# Designing a minibinder against a DUF2188 protein

The target is a DUF2188 domain-containing protein from Bacteroidota.

Target sequence: MPWYNGDYPPSYKNQPKEIRDKATEIANEVLRTTGNEGEAIATGLKQARIFFAKKKKEETRRKNSGG

Starting binder sequence: MSSFISEFIDVDAKGSRFLRRIRREEVSPEEIEEAFKEFYRAFKRLFRSHGGKPELKRRFVEAFRRSRRNPSADSFFLALVIADVLLDRYLRSL

Every structure and outcome here is a computational prediction, and nothing has been measured.

## Design 1

What happens if the starting binder is mutated from F to M at position 77, in helix 4?

Result: The mutation is predicted to be deleterious. Neither version docks reliably, so contacts cannot explain why. The starting design remains the running best.

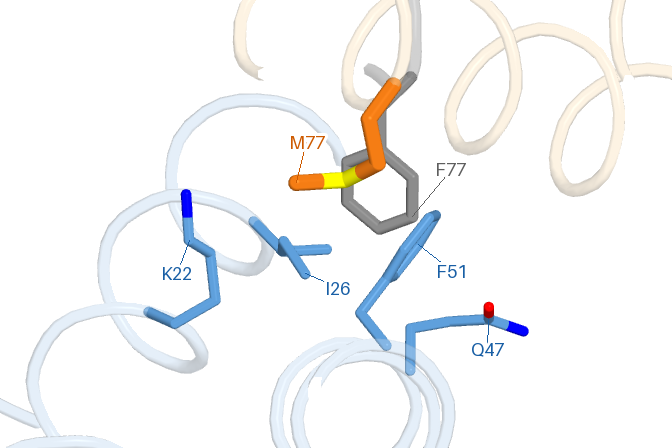
F to M at binder position 77 with target K22, I26, Q47 and F51; close-ups show old side chains in gray, new ones in orange and target residues in blue. Here and below, any dashes link polar atoms that lie close in one sampled model; only those that persist from model to model count as bonds in the text.

## Design 2

What about F to A at position 77?

Result: The calculation disfavors this too, and it is dropped. Alanine removes the whole aromatic ring, but the binder's placement is again too uncertain to show what that costs.

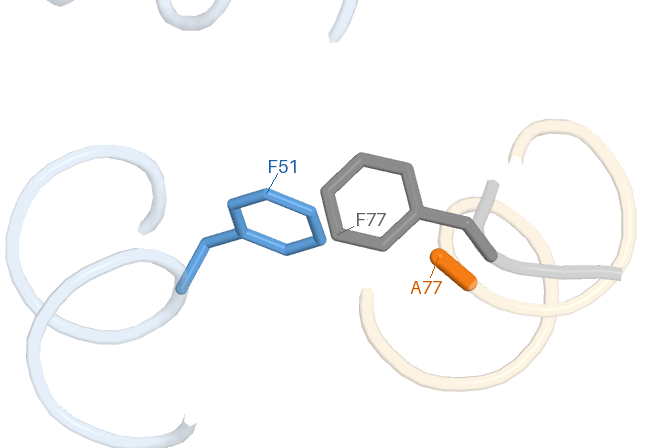
F to A at binder position 77 with target F51, the old binder overlaid on the new pose.

## Design 3

How does helix 4 respond to L to F at position 86 and R to W at position 89?

Result: This design is expected to be a weaker binder and is set aside. There is still no dependable pose, and the two aromatic substitutions cannot be judged separately.

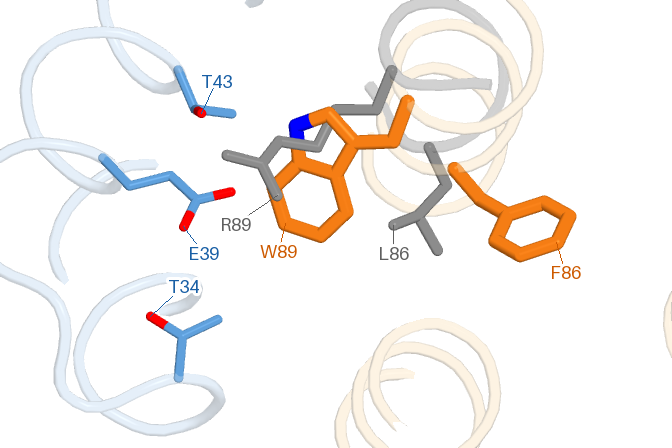
L to F at binder position 86 and R to W at 89 with target T34, E39 and T43, the old binder overlaid on the new pose.

## Design 4

What does R to L at position 23, in helix 1, do?

Result: The mutation is predicted to be strongly beneficial and gives a new running best. The binder now docks in a defined way, with L23 resting against target K54, K55 and E58. These charged residues have hydrocarbon stems that leucine can cover, whereas arginine would plausibly be repelled by the two lysines.

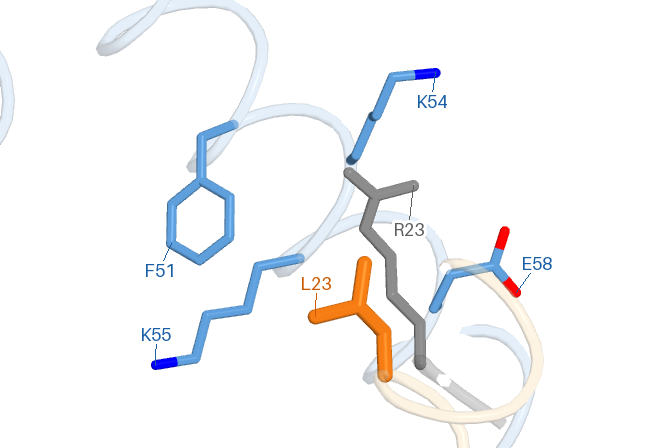
R to L at binder position 23 with target F51, K54, K55 and E58.

## Design 5

How does S to D at position 16, in the same helix, fare?

Result: The calculation favors it, and it joins the running best. The serine has no consistent partner, while the aspartate forms a salt bridge with target K54. The gain probably comes from pairing the charged tip of a lysine that binder L23 already leans on.

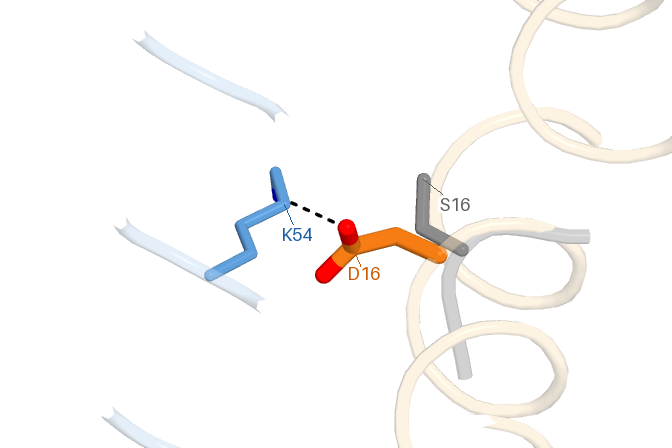
S to D at binder position 16 with target K54.

## Design 6

What follows from R to F at position 24, E to D at 25, L to V at 86 and R to W at 89?

Result: A much weaker binder is expected, and all four mutations are discarded. Binder F24 lies against target K55, E58, E59 and R62 but cannot make the arginine's salt bridge to E58. The shorter binder D25 loses the bridge to target R62.

In helix 4, V86 only grazes target T33, and W89 keeps contact with target T34 but gives up the bridge to E39. Binder L23 also loses its packing. Any of these losses could contribute.

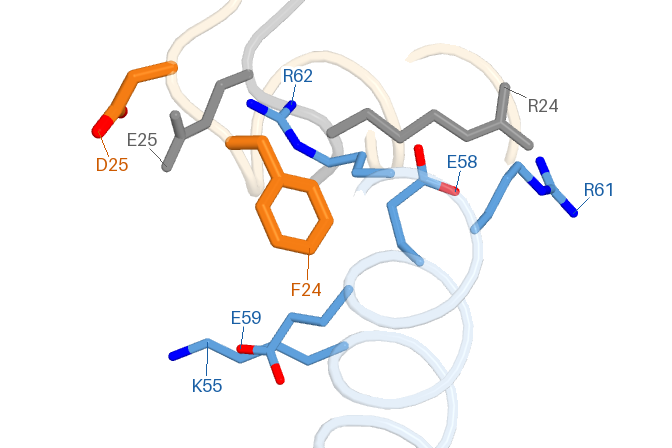
R to F at binder position 24 and E to D at 25 with target K55, E58, E59, R61 and R62.

## Design 7

What about S to P at position 3, in helix 1, with R to A at position 69, in helix 3?

Result: The pair is predicted to be neutral and is not kept. Neither position engages the target consistently, before or after.

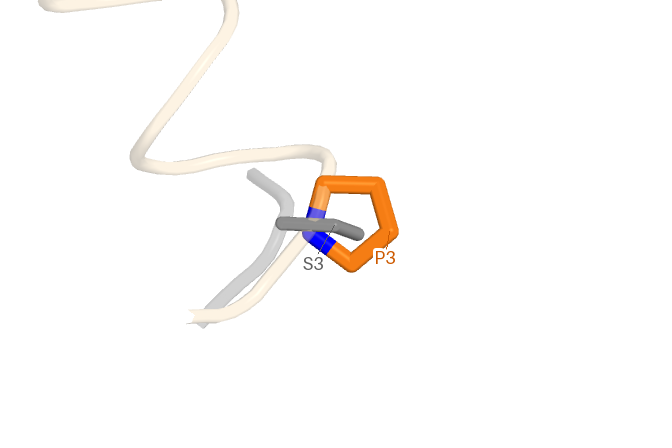
S to P at binder position 3, with no target residue near enough to draw.

## Design 8

What is the effect of R to E at position 24 with L to V at position 86?

Result: The calculation strongly disfavors the pair, so the running best stands. Binder R24 bridges to target E58 and lies against R61 despite their shared charge. Glutamate loses those contacts and sets a negative charge beside E58. Binder V86 again scarcely reaches target T33. Charge reversal is a plausible cause, but designs 6 and 8 both alter positions 24 and 86, so neither is isolated.

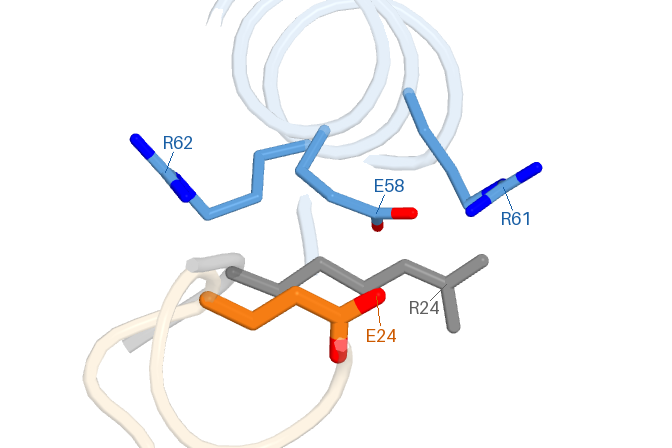
R to E at binder position 24 with target E58, R61 and R62.

## Design 9

How do E to R at position 26, in a loop, and L to R at position 78, in helix 4, fare together?

Result: Predicted binding is essentially unchanged, and neither is adopted. Binder R78 trades leucine's packing against target I26 and E29 for a salt bridge to E25, while approaching the positive K22. Binder R26 sits near the like-charged target R62, which loses its bridge to binder E25. Target F51 gains contact with binder L23 and loses it with D74. Gains and losses may cancel.

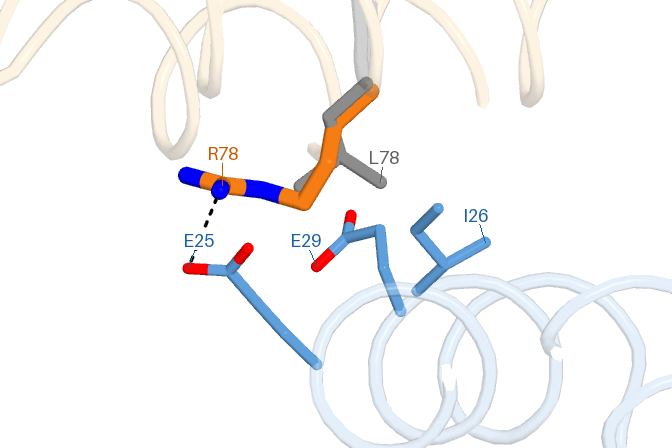
L to R at binder position 78 with target E25, I26 and E29.

## Design 10

What happens in helix 1 with D to L at position 12 and L to F at position 19?

Result: This design is expected to be a stronger binder and becomes the running best. Binder L19 only brushes target K54, but the larger F19 settles against both K54 and F51. Position 12 has no regular partner either way, which makes the ring the likelier contributor, though it is not tested alone. The gain comes despite binder E25 losing its bridge to target R62 and binder R59 its packing against target T33.

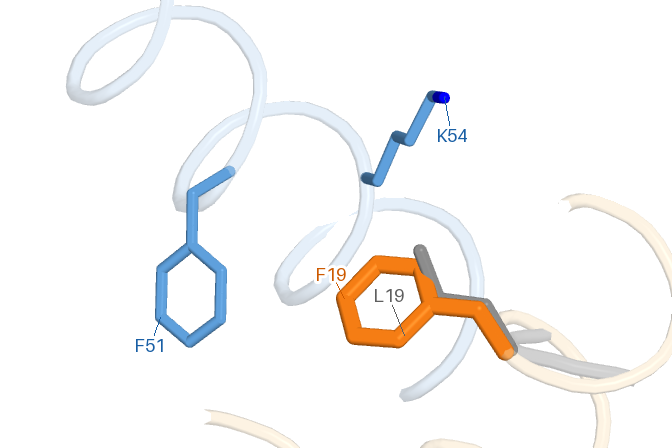
L to F at binder position 19 with target F51 and K54.

## Design 11

Does I to M at position 9, in helix 1, make a difference?

Result: The calculation shows no clear preference, so isoleucine stays. Neither hydrophobic side chain makes lasting contact with the target.

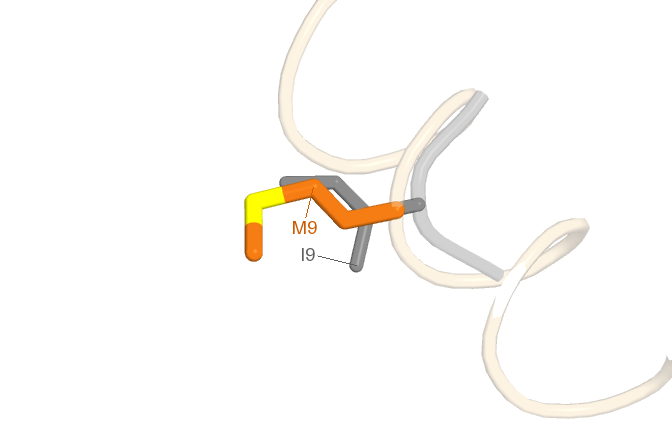
I to M at binder position 9, with no target residue near enough to draw.

## Design 12

What does L to R at position 78 do by itself?

Result: It is predicted to be neutral and is not taken up. The arginine bridges to target E25 and still touches I26, but leucine's contact with E29 is gone. Binder D74 now lies near the like-charged target E25, and binder V85 loses contact with target V30. These costs may offset the new salt bridge.

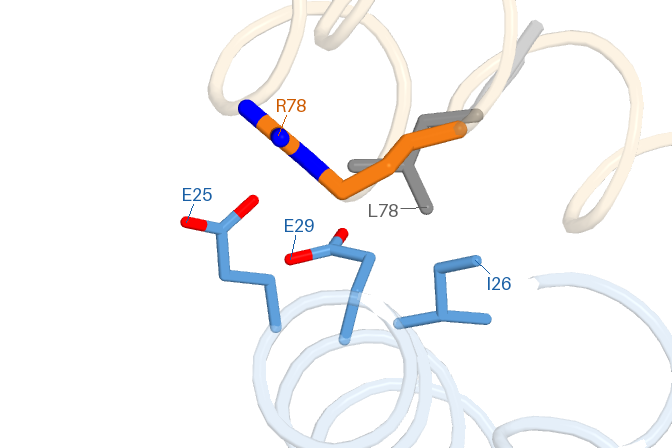
L to R at binder position 78 with target E25, I26 and E29.

## Design 13

What if E to R at position 26 and L to R at position 78 are combined on the current running best?

Result: Binding is expected to stay about the same, and the running best is unchanged. Position 26 has no steady partner in either form. Binder R78 gains the bridge to target E25 but loses the packing against I26 and E29, and binder D74 again neighbors target E25. This looks like another even trade.

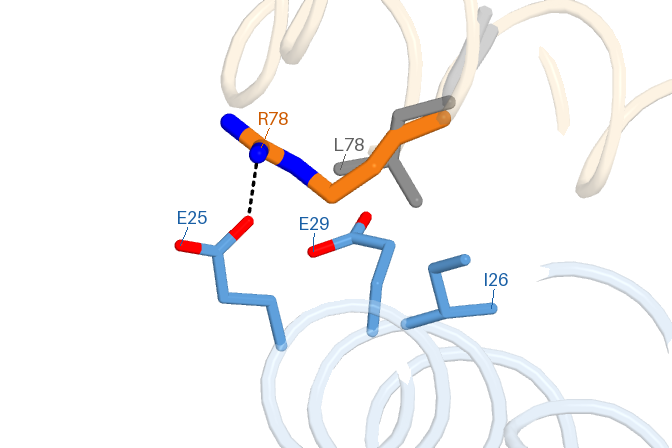
L to R at binder position 78 with target E25, I26 and E29.

## Design 14

How do two conservative mutations fare, R to K at position 66 in helix 3 and V to L at position 85 in helix 4?

Result: Together they are predicted to be deleterious and are left behind. Binder R66 forms a salt bridge with target E29, hydrogen-bonds to T33 and lies against R32. Lysine, lacking arginine's broad hydrogen-bonding tip, keeps only the unfavorable closeness to R32. Binder L85 reaches target T34 as well as V30, but binder L86 loses T33. The lost polar contacts are a likely cause, though position 85 may share responsibility.

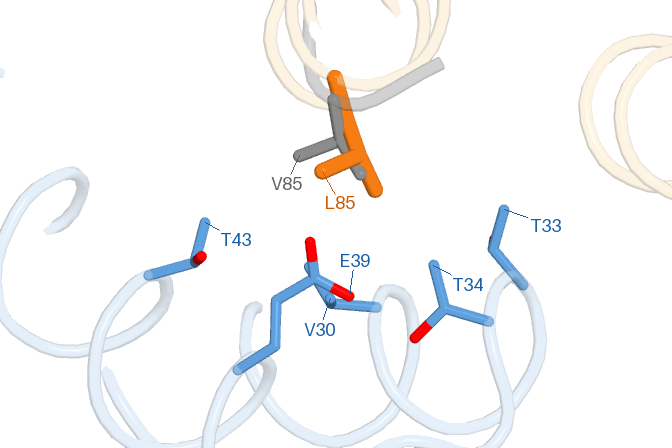
V to L at binder position 85 with target V30, T33, T34, E39 and T43.

## Design 15

What comes of F to R at position 19, R to N at 20, D to L at 74 and V to R at 81?

Result: The set is heavily disfavored by the calculation and is discarded. The binder no longer docks convincingly. In the running best, F19 covers target F51 and K54, R20 touches target E58 while near the positive K54 and R61, D74 bridges to target K22, and V81 rests against target Q47. Replacing two hydrophobic contacts with charges while removing a salt bridge could explain the result, but no single mutation can be blamed.

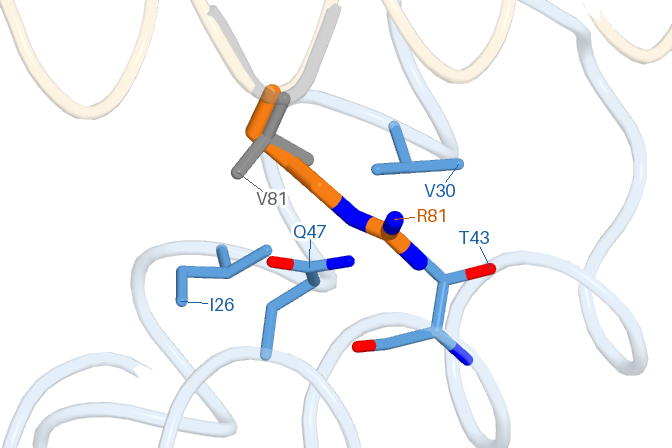
V to R at binder position 81 with target I26, V30, T43 and Q47, the variant overlaid on the earlier pose.

## Design 16

What about E to R at position 26 alone?

Result: The mutation is predicted to be neutral, and glutamate stays. Neither side chain holds a target partner here, which may be why this loop tolerates a charge reversal.

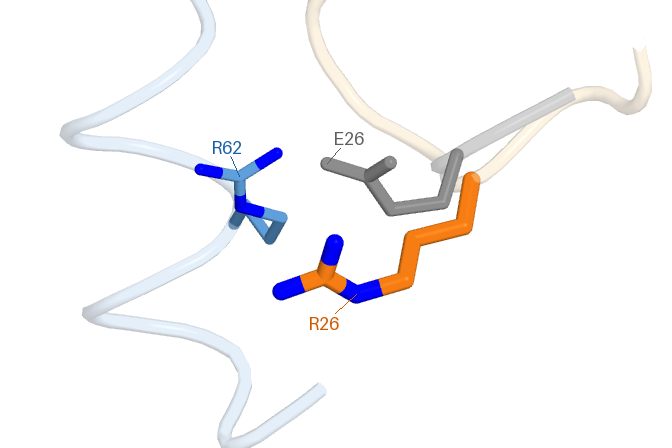
E to R at binder position 26 with target R62.

## Design 17

What is the combined effect of F to R at position 18, R to K at 59, L to R at 78 and A to G at 83?

Result: A stronger binder is expected, and all four mutations are kept. Positions 18, in helix 1, and 83, in helix 4, have no regular target contact before or after. In helix 3, R59 hydrogen-bonds to the backbone of target T33, whereas K59 hardly reaches that residue. Binder R78 bridges to target E25 and touches I26, with binder D74 near E25, just as in the neutral design 12. The contacts therefore do not explain the gain.

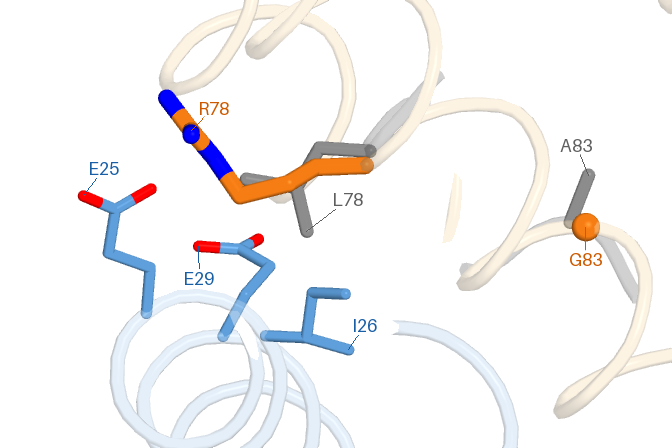
L to R at binder position 78 and A to G at 83 with target E25, I26 and E29.

## The final design

Design 17 is the overall best, carrying the mutations from designs 4, 5, 10 and 17. It has a confidently modelled interface and is predicted to bind far better than the start.

Final binder sequence: MSSFISEFIDVLAKGDRRFRRILREEVSPEEIEEAFKEFYRAFKRLFRSHGGKPELKRKFVEAFRRSRRNPSADSFFRALVIGDVLLDRYLRSL

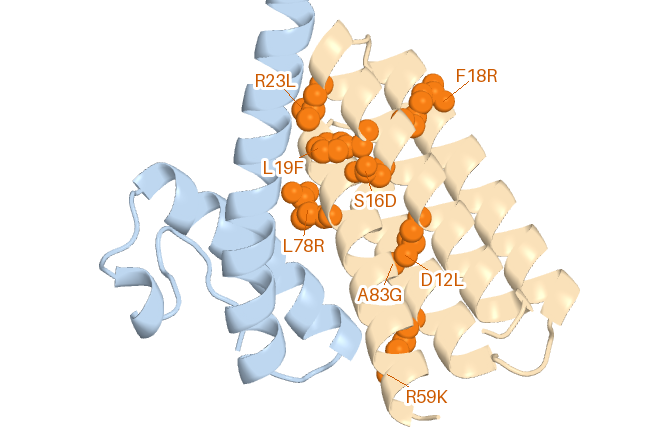
The whole final complex, with the target in pale blue, the binder in pale orange and side chains that differ from the start as orange spheres.

## What this target wants

On binder helix 1, the predictions favor hydrophobic side chains against the target's lysine-rich helix: leucine at 23 against K54, K55 and E58, and phenylalanine at 19 against F51 and K54. Complementary charges flank them, with binder D16 pairing with target K54 and binder R24 with target E58.

Binder helix 4 supplies a second hydrophobic surface. In the final model, its F77 nestles among target I26, Q47, I50 and F51, while its V81, I82, V85 and L86 cover target I26, E29, V30, T33 and Q47. Salt bridges border this surface, from binder R66 to target E29, D74 to K22 and R89 to E39. Binder R78 and E26 also form bridges, to target E25 and R62, but leucine at 78 or arginine at 26 does about as well in single-mutation comparisons.

The calculation disfavors arginine at binder position 23 and, in the starting design, methionine or alanine at 77. With less certainty, because the mutations come in groups, it argues against charges at 19 and 81, shortening L86, and replacing the arginines at 24, 66 and 89. Overall, the predictions favor preserving both hydrophobic surfaces and adding charge pairs where they cost no packing.